A histidine on one of the target's helices lay at the heart of this site, with aromatic, aliphatic and polar side chains of an antibody gathered around it. The target was a DUF3319 domain-containing protein, possibly just one domain of it, and the binder was an antibody Fv. Every structure and every effect on binding here was a computational prediction, and none was measured.

The target had this sequence: MAAATYRGFTLKTAGNSTDVWQVQIKNHTLSGSMPAVKKSIDWFCDTANIIDPKEFGSLGNKKETEGSPVQEDFHGYTLKNDNGNPNEWYCFFNGKLIKGGKLAMQKHIEAYLIAKQKAEQQQKK

The antibody began as follows: VH: QVQLVQSGAEVKKPGASVKVSCKASGYEFTDSYINWVRQAPGQGLEWMGEILIAVGLIAYDEKFQGRVTMTRDTSISTAYMELSRLRSDDTAVYYCARTDLLDQTSIDYWGQGTTVTVSS VL: DIQMTQSPSFLSASVGDRVTITCRASQSINNSLAWYQQKPEKAPKRLIYKASTLASGVPSRFSGSGSGTEFTLTISSLQPEDFATYYCQQGMQNPLTFGQGTKLEIK

I'll number residues sequentially along each chain, without an antibody numbering scheme. At the start, the heavy chain mostly covered the target's helical stretch from Ala104 to Lys118, including that histidine, His108. The light chain met the target's strand at Lys96 and Leu97 and its segment from Asn49 to Glu55. Each round began from the best design so far.

In the first round, heavy-chain Leu102 to Ile was worth a look, because it impaired predicted binding. This CDR-H3 leucine had rested against target Tyr112, Ala115 and Lys116, and with isoleucine the antibody could not be placed reliably. Both side chains are hydrophobic and the same size, so the position of the branch probably mattered.

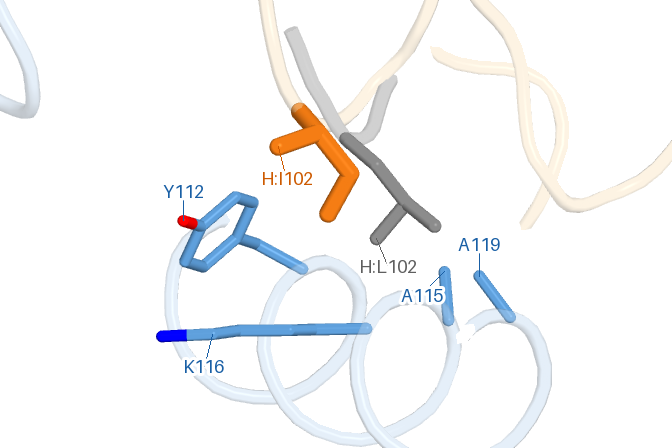
Heavy-chain Leu102 to Ile is shown with the old side chain in gray, the new one in orange, and target Tyr112, Ala115 and Lys116 in blue. The close-ups each come from a single predicted structure, whose polar contacts are dashed; some don't hold up in repeat predictions, and the text doesn't count them.

Modelled binding after heavy-chain Leu101 to Pro was worse than that of the starting design. This neighbouring leucine had covered target Ala111 and Tyr112, and the variant gave no dependable pose. Proline offers less reach and constrains the backbone, either of which could have upset CDR-H3.

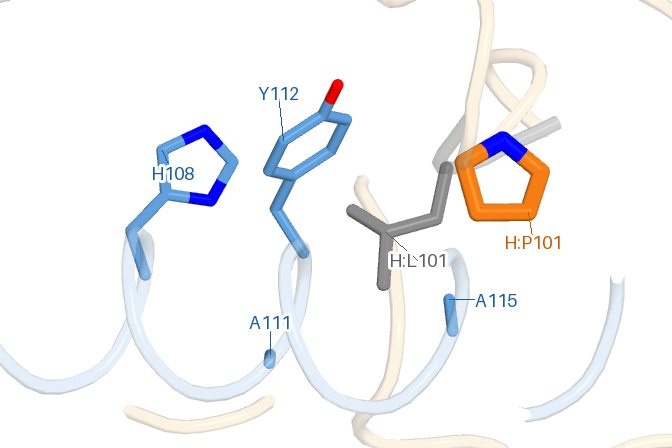
Heavy-chain Leu101 to Pro appears beside target His108, Ala111 and Tyr112.

The next round combined heavy-chain Asp31 to Gln, heavy-chain Leu102 to Glu and light-chain Gln27 to Tyr, which seemed to leave predicted affinity lower. The original residues had supplied, respectively, a salt bridge to target Lys118, packing along the helix, and contact with target Asp52. The new arrangement was uncertain. Putting a charge in a hydrophobic contact may have been costly, but the mutations could not be judged separately.

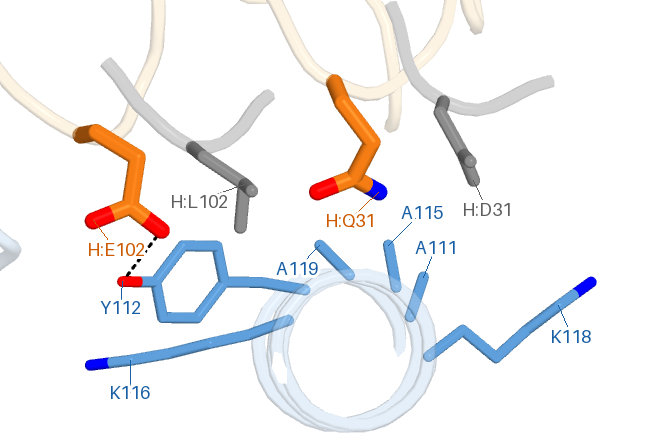
Heavy-chain Leu102 to Glu and Asp31 to Gln are drawn with target Tyr112, Ala115, Lys116 and Lys118.

Light-chain Asn30 to Gln, Gln93 to Asp and Asn94 to Trp together appeared to impair computed binding. The old side chains had hydrogen-bonded to target Asn49, Glu55 and Lys96, in that order. No trustworthy pose emerged. An aspartate near a glutamate might have been repelled, though the extra bulk at the other positions could equally have been responsible.

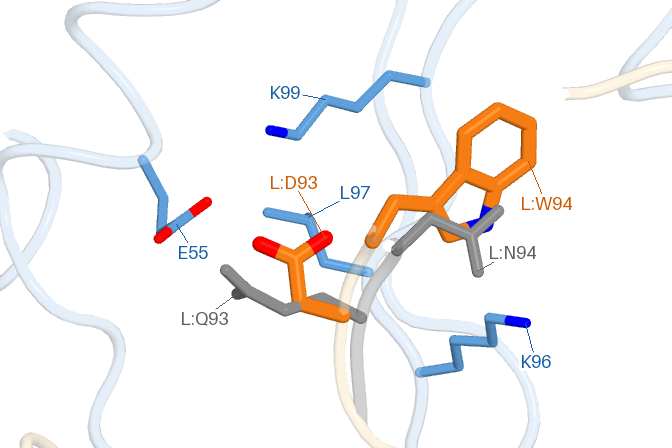
Light-chain Gln93 to Asp and Asn94 to Trp are laid onto the earlier pose, near target Glu55, Lys96 and Leu97.

Light-chain Asn30 to Asp, made alone, deserved a look because it weakened predicted binding. The CDR-L1 asparagine had leaned on target Asn49 and hydrogen-bonded to it, whereas the variant's placement was unresolved. Aspartate keeps the shape but trades a hydrogen-bond donor for a negative charge, which suggested that the neutral amide suited this loop better.

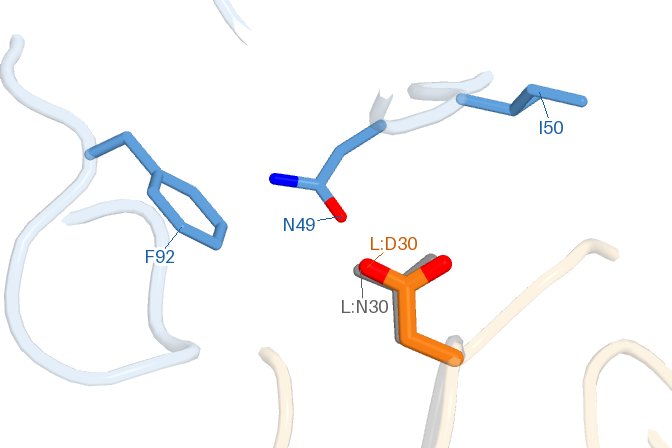
Light-chain Asn30 to Asp is overlaid on the earlier pose, with target Asn49, Ile50 and Phe92.

After light-chain Gly91 to Val, predicted binding was on par with that of the best design so far. The CDR-L3 glycine had only grazed target Gly95 and Lys96. Valine found no lasting contact, and light-chain Asn94 lost its hydrogen bond to target Lys96. The added bulk apparently bought nothing, and glycine stayed.

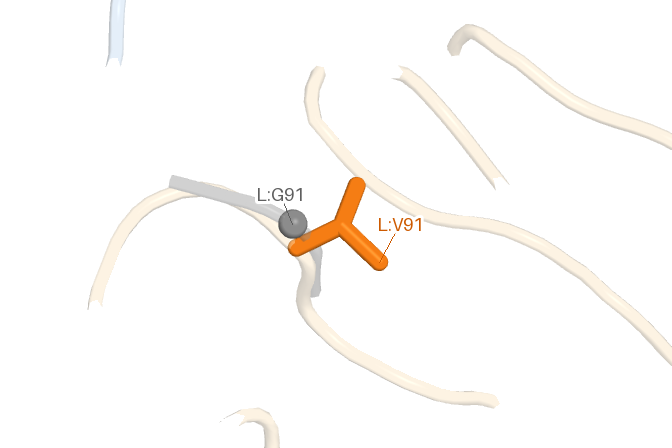
Light-chain Gly91 to Val is shown with no target residue near enough to draw.

Heavy-chain Leu101 to Gly seemed to leave modelled affinity lower. It removed the side chain that had lain against target Ala111 and Tyr112, and the complex could no longer be modelled with confidence. Lost hydrophobic contact and a floppier loop were both plausible causes.

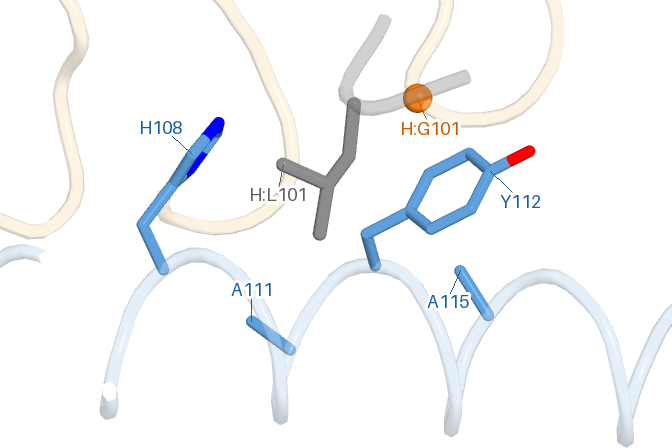
Heavy-chain Leu101 to Gly is seen against target His108, Ala111 and Tyr112.

Heavy-chain Asp31 to Val appeared to impair predicted binding. The CDR-H1 aspartate had paired with target Lys118, and valine has no charge with which to do that. No reliable pose was available to confirm the reason, but the result suggested that this salt bridge was useful.

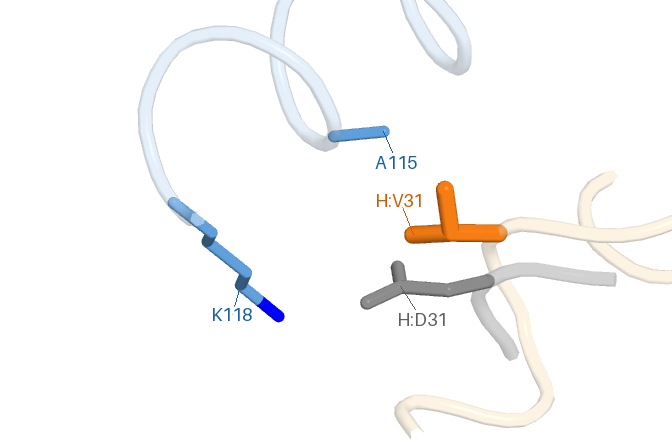
Heavy-chain Asp31 to Val is drawn next to target Ala115 and Lys118.

Heavy-chain Leu101 to Ile was worth a look, because it improved computed binding. Isoleucine sat against target Ala111 and Tyr112 just as leucine had, so the contacts did not explain the gain. Branching nearer the backbone may have fitted more snugly or steadied the loop. This mutation was carried forward.

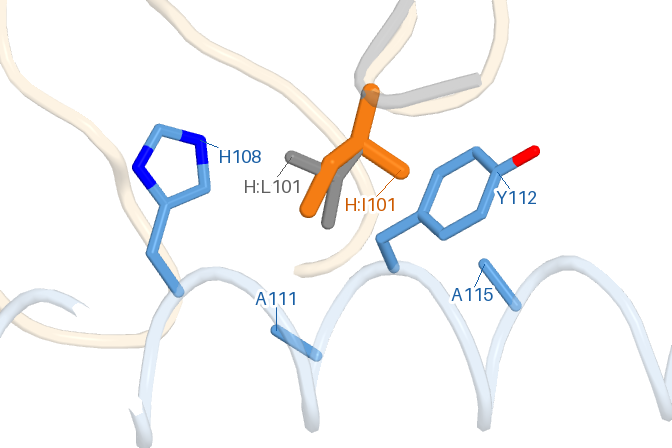
Heavy-chain Leu101 to Ile is shown by target Ala111 and Tyr112, with the old binder laid onto the new pose.

Predicted binding after heavy-chain Gln104 to Ile was far better than that of the best design so far. The CDR-H3 glutamine had touched target Phe93 and Lys96, while hydrogen-bonding to the target's Phe93 backbone and His108. Isoleucine kept the packing and gave up the hydrogen bonds. An aromatic ring and a lysine's carbon chain probably suited a nonpolar partner, and hydrogen bonds do not always repay the cost of taking an amide out of water. This mutation was kept too.

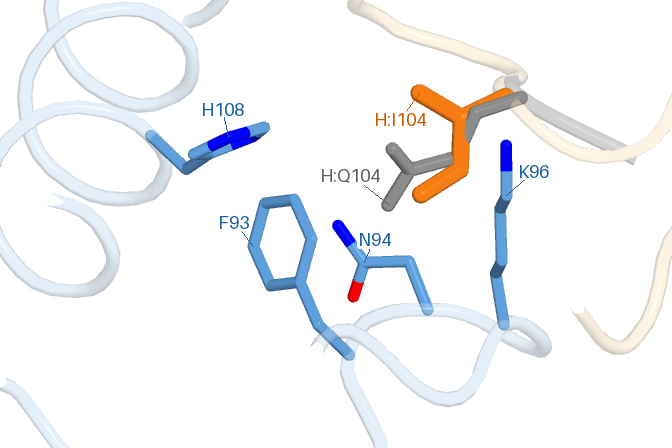
Heavy-chain Gln104 to Ile appears among target Phe93, Asn94, Lys96 and His108.

Light-chain Met92 to Phe, Gln93 to Gly and Asn94 to Tyr, all in CDR-L3, seemed to leave expected affinity higher. The phenylalanine preserved methionine's contact with the target's own Phe92 and its backbone hydrogen bond to target Leu97, and added packing against target Ile51, Glu55 and Leu97. Light-chain position 93 was by then only brushing the target, and glycine did likewise. The tyrosine lay against target Lys96, where asparagine had made a hydrogen bond.

Elsewhere, heavy-chain Leu52, Leu57 and Ile104 gained contact with target Ala111, His108 and Asn94, respectively, while heavy-chain Glu50 lost its salt bridge to target Lys96. Broader packing may have outweighed the polar losses, though no single mutation could be credited. All three were carried forward.

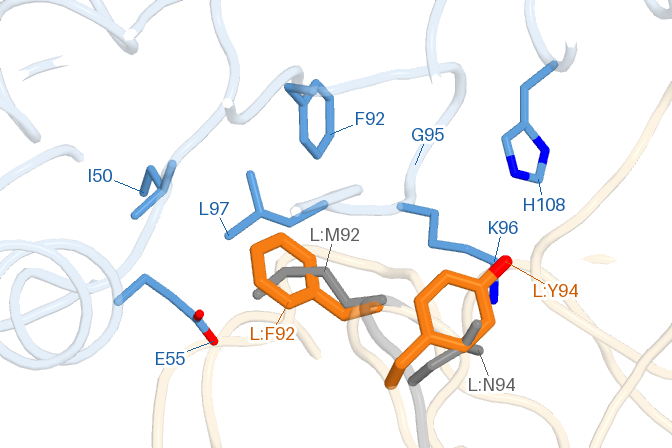
Light-chain Met92 to Phe and Asn94 to Tyr are shown near target Glu55, Phe92, Lys96 and Leu97, with the old binder laid onto the new pose.

Heavy-chain Glu50 to Lys appeared to impair predicted binding severely. This CDR-H2 glutamate had been making only glancing contact with target His108, and lysine found no steady partner. Heavy-chain Ile101 gained contact with that histidine, but heavy-chain Leu52, Leu57 and Ile104 came away from target Ala111, His108 and Phe93, respectively. Reversing a charge in the vicinity of target Lys96 may have disturbed the surrounding fit. Glutamate stayed.

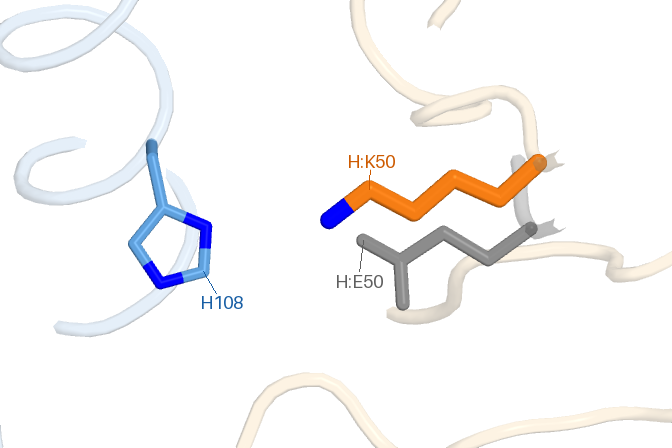
Heavy-chain Glu50 to Lys is drawn with target His108.

Heavy-chain Ile101 to Tyr, with light-chain Phe92 to Trp and Tyr94 to Leu, merited a look because the set sharply weakened modelled binding. The replaced residues had engaged the target's helix at Ala111 and Tyr112, its patch around Leu97, and its Lys96, respectively. No convincing pose remained. The larger rings might have crowded the interface, but the blame could not be divided, and none of these mutations was kept.

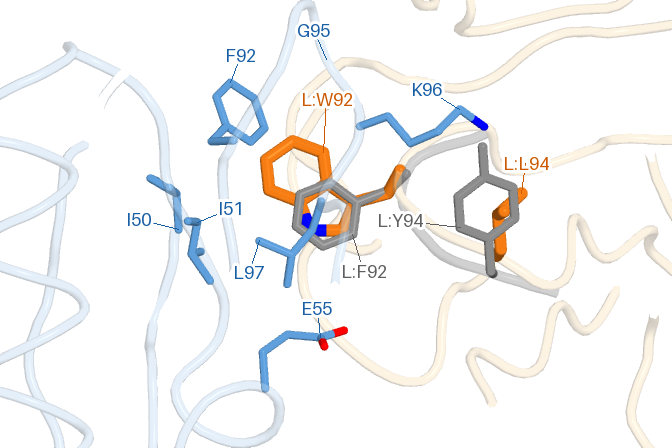
Light-chain Phe92 to Trp and Tyr94 to Leu are set onto the earlier pose, beside target Ile51, Phe92, Lys96 and Leu97.

Computed binding after heavy-chain Ile101 to Trp was worse than that of the best design so far. Tryptophan kept target Tyr112 but exchanged target Ala111 for Ala115, and heavy-chain Leu102 lost its hold on target Tyr112, Ala115 and Lys116. New contacts from heavy-chain Leu57 to target Lys107 and heavy-chain Ile104 to target Tyr112 evidently did not compensate. The big ring had probably displaced its neighbour.

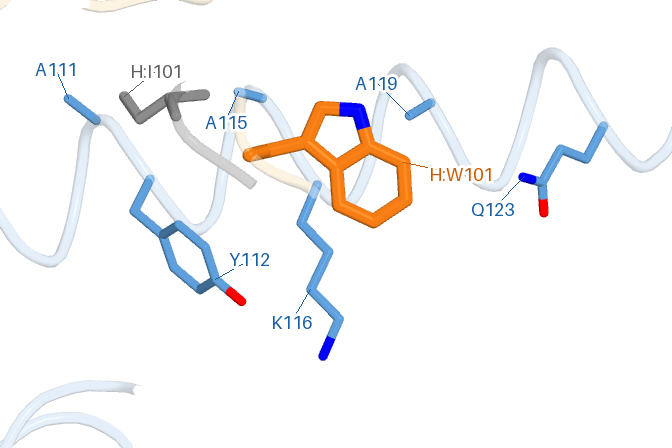
Heavy-chain Ile101 to Trp appears alongside target Ala111, Tyr112, Ala115 and Lys116.

The best design overall therefore carried heavy-chain Ile101 and Ile104 with light-chain Phe92, Gly93 and Tyr94. It was predicted to bind far better than the start, with a confidently modelled interface.

Its sequence was: VH: QVQLVQSGAEVKKPGASVKVSCKASGYEFTDSYINWVRQAPGQGLEWMGEILIAVGLIAYDEKFQGRVTMTRDTSISTAYMELSRLRSDDTAVYYCARTDILDITSIDYWGQGTTVTVSS VL: DIQMTQSPSFLSASVGDRVTITCRASQSINNSLAWYQQKPEKAPKRLIYKASTLASGVPSRFSGSGSGTEFTLTISSLQPEDFATYYCQQGFGYPLTFGQGTKLEIK

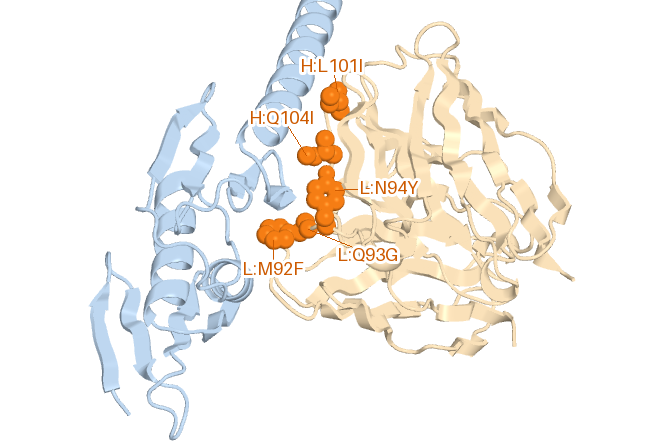
The whole final complex shows the target in pale blue, the binder in pale orange, and side chains that differ from the start as orange spheres.

So what did this target want from a binder? Along its helix, the predictions favored precisely shaped aliphatic side chains, with isoleucine at heavy-chain 101 and leucine at 102, plus heavy-chain Asp31 opposite target Lys118. Heavy-chain Tyr33, Leu52 and Leu57 surrounded target His108, although they were never varied. By the target's strands, the predictions strongly favored nonpolar isoleucine at heavy-chain 104. They also favored light-chain Phe92, Gly93 and Tyr94 as a set, with the backbone hydrogen bond to target Leu97 intact.

They argued against proline, glycine or tryptophan at heavy-chain 101, isoleucine at heavy-chain 102, and an acid in place of light-chain Asn30. They argued strongly against lysine at heavy-chain 50, even though the glutamate there scarcely reached the target.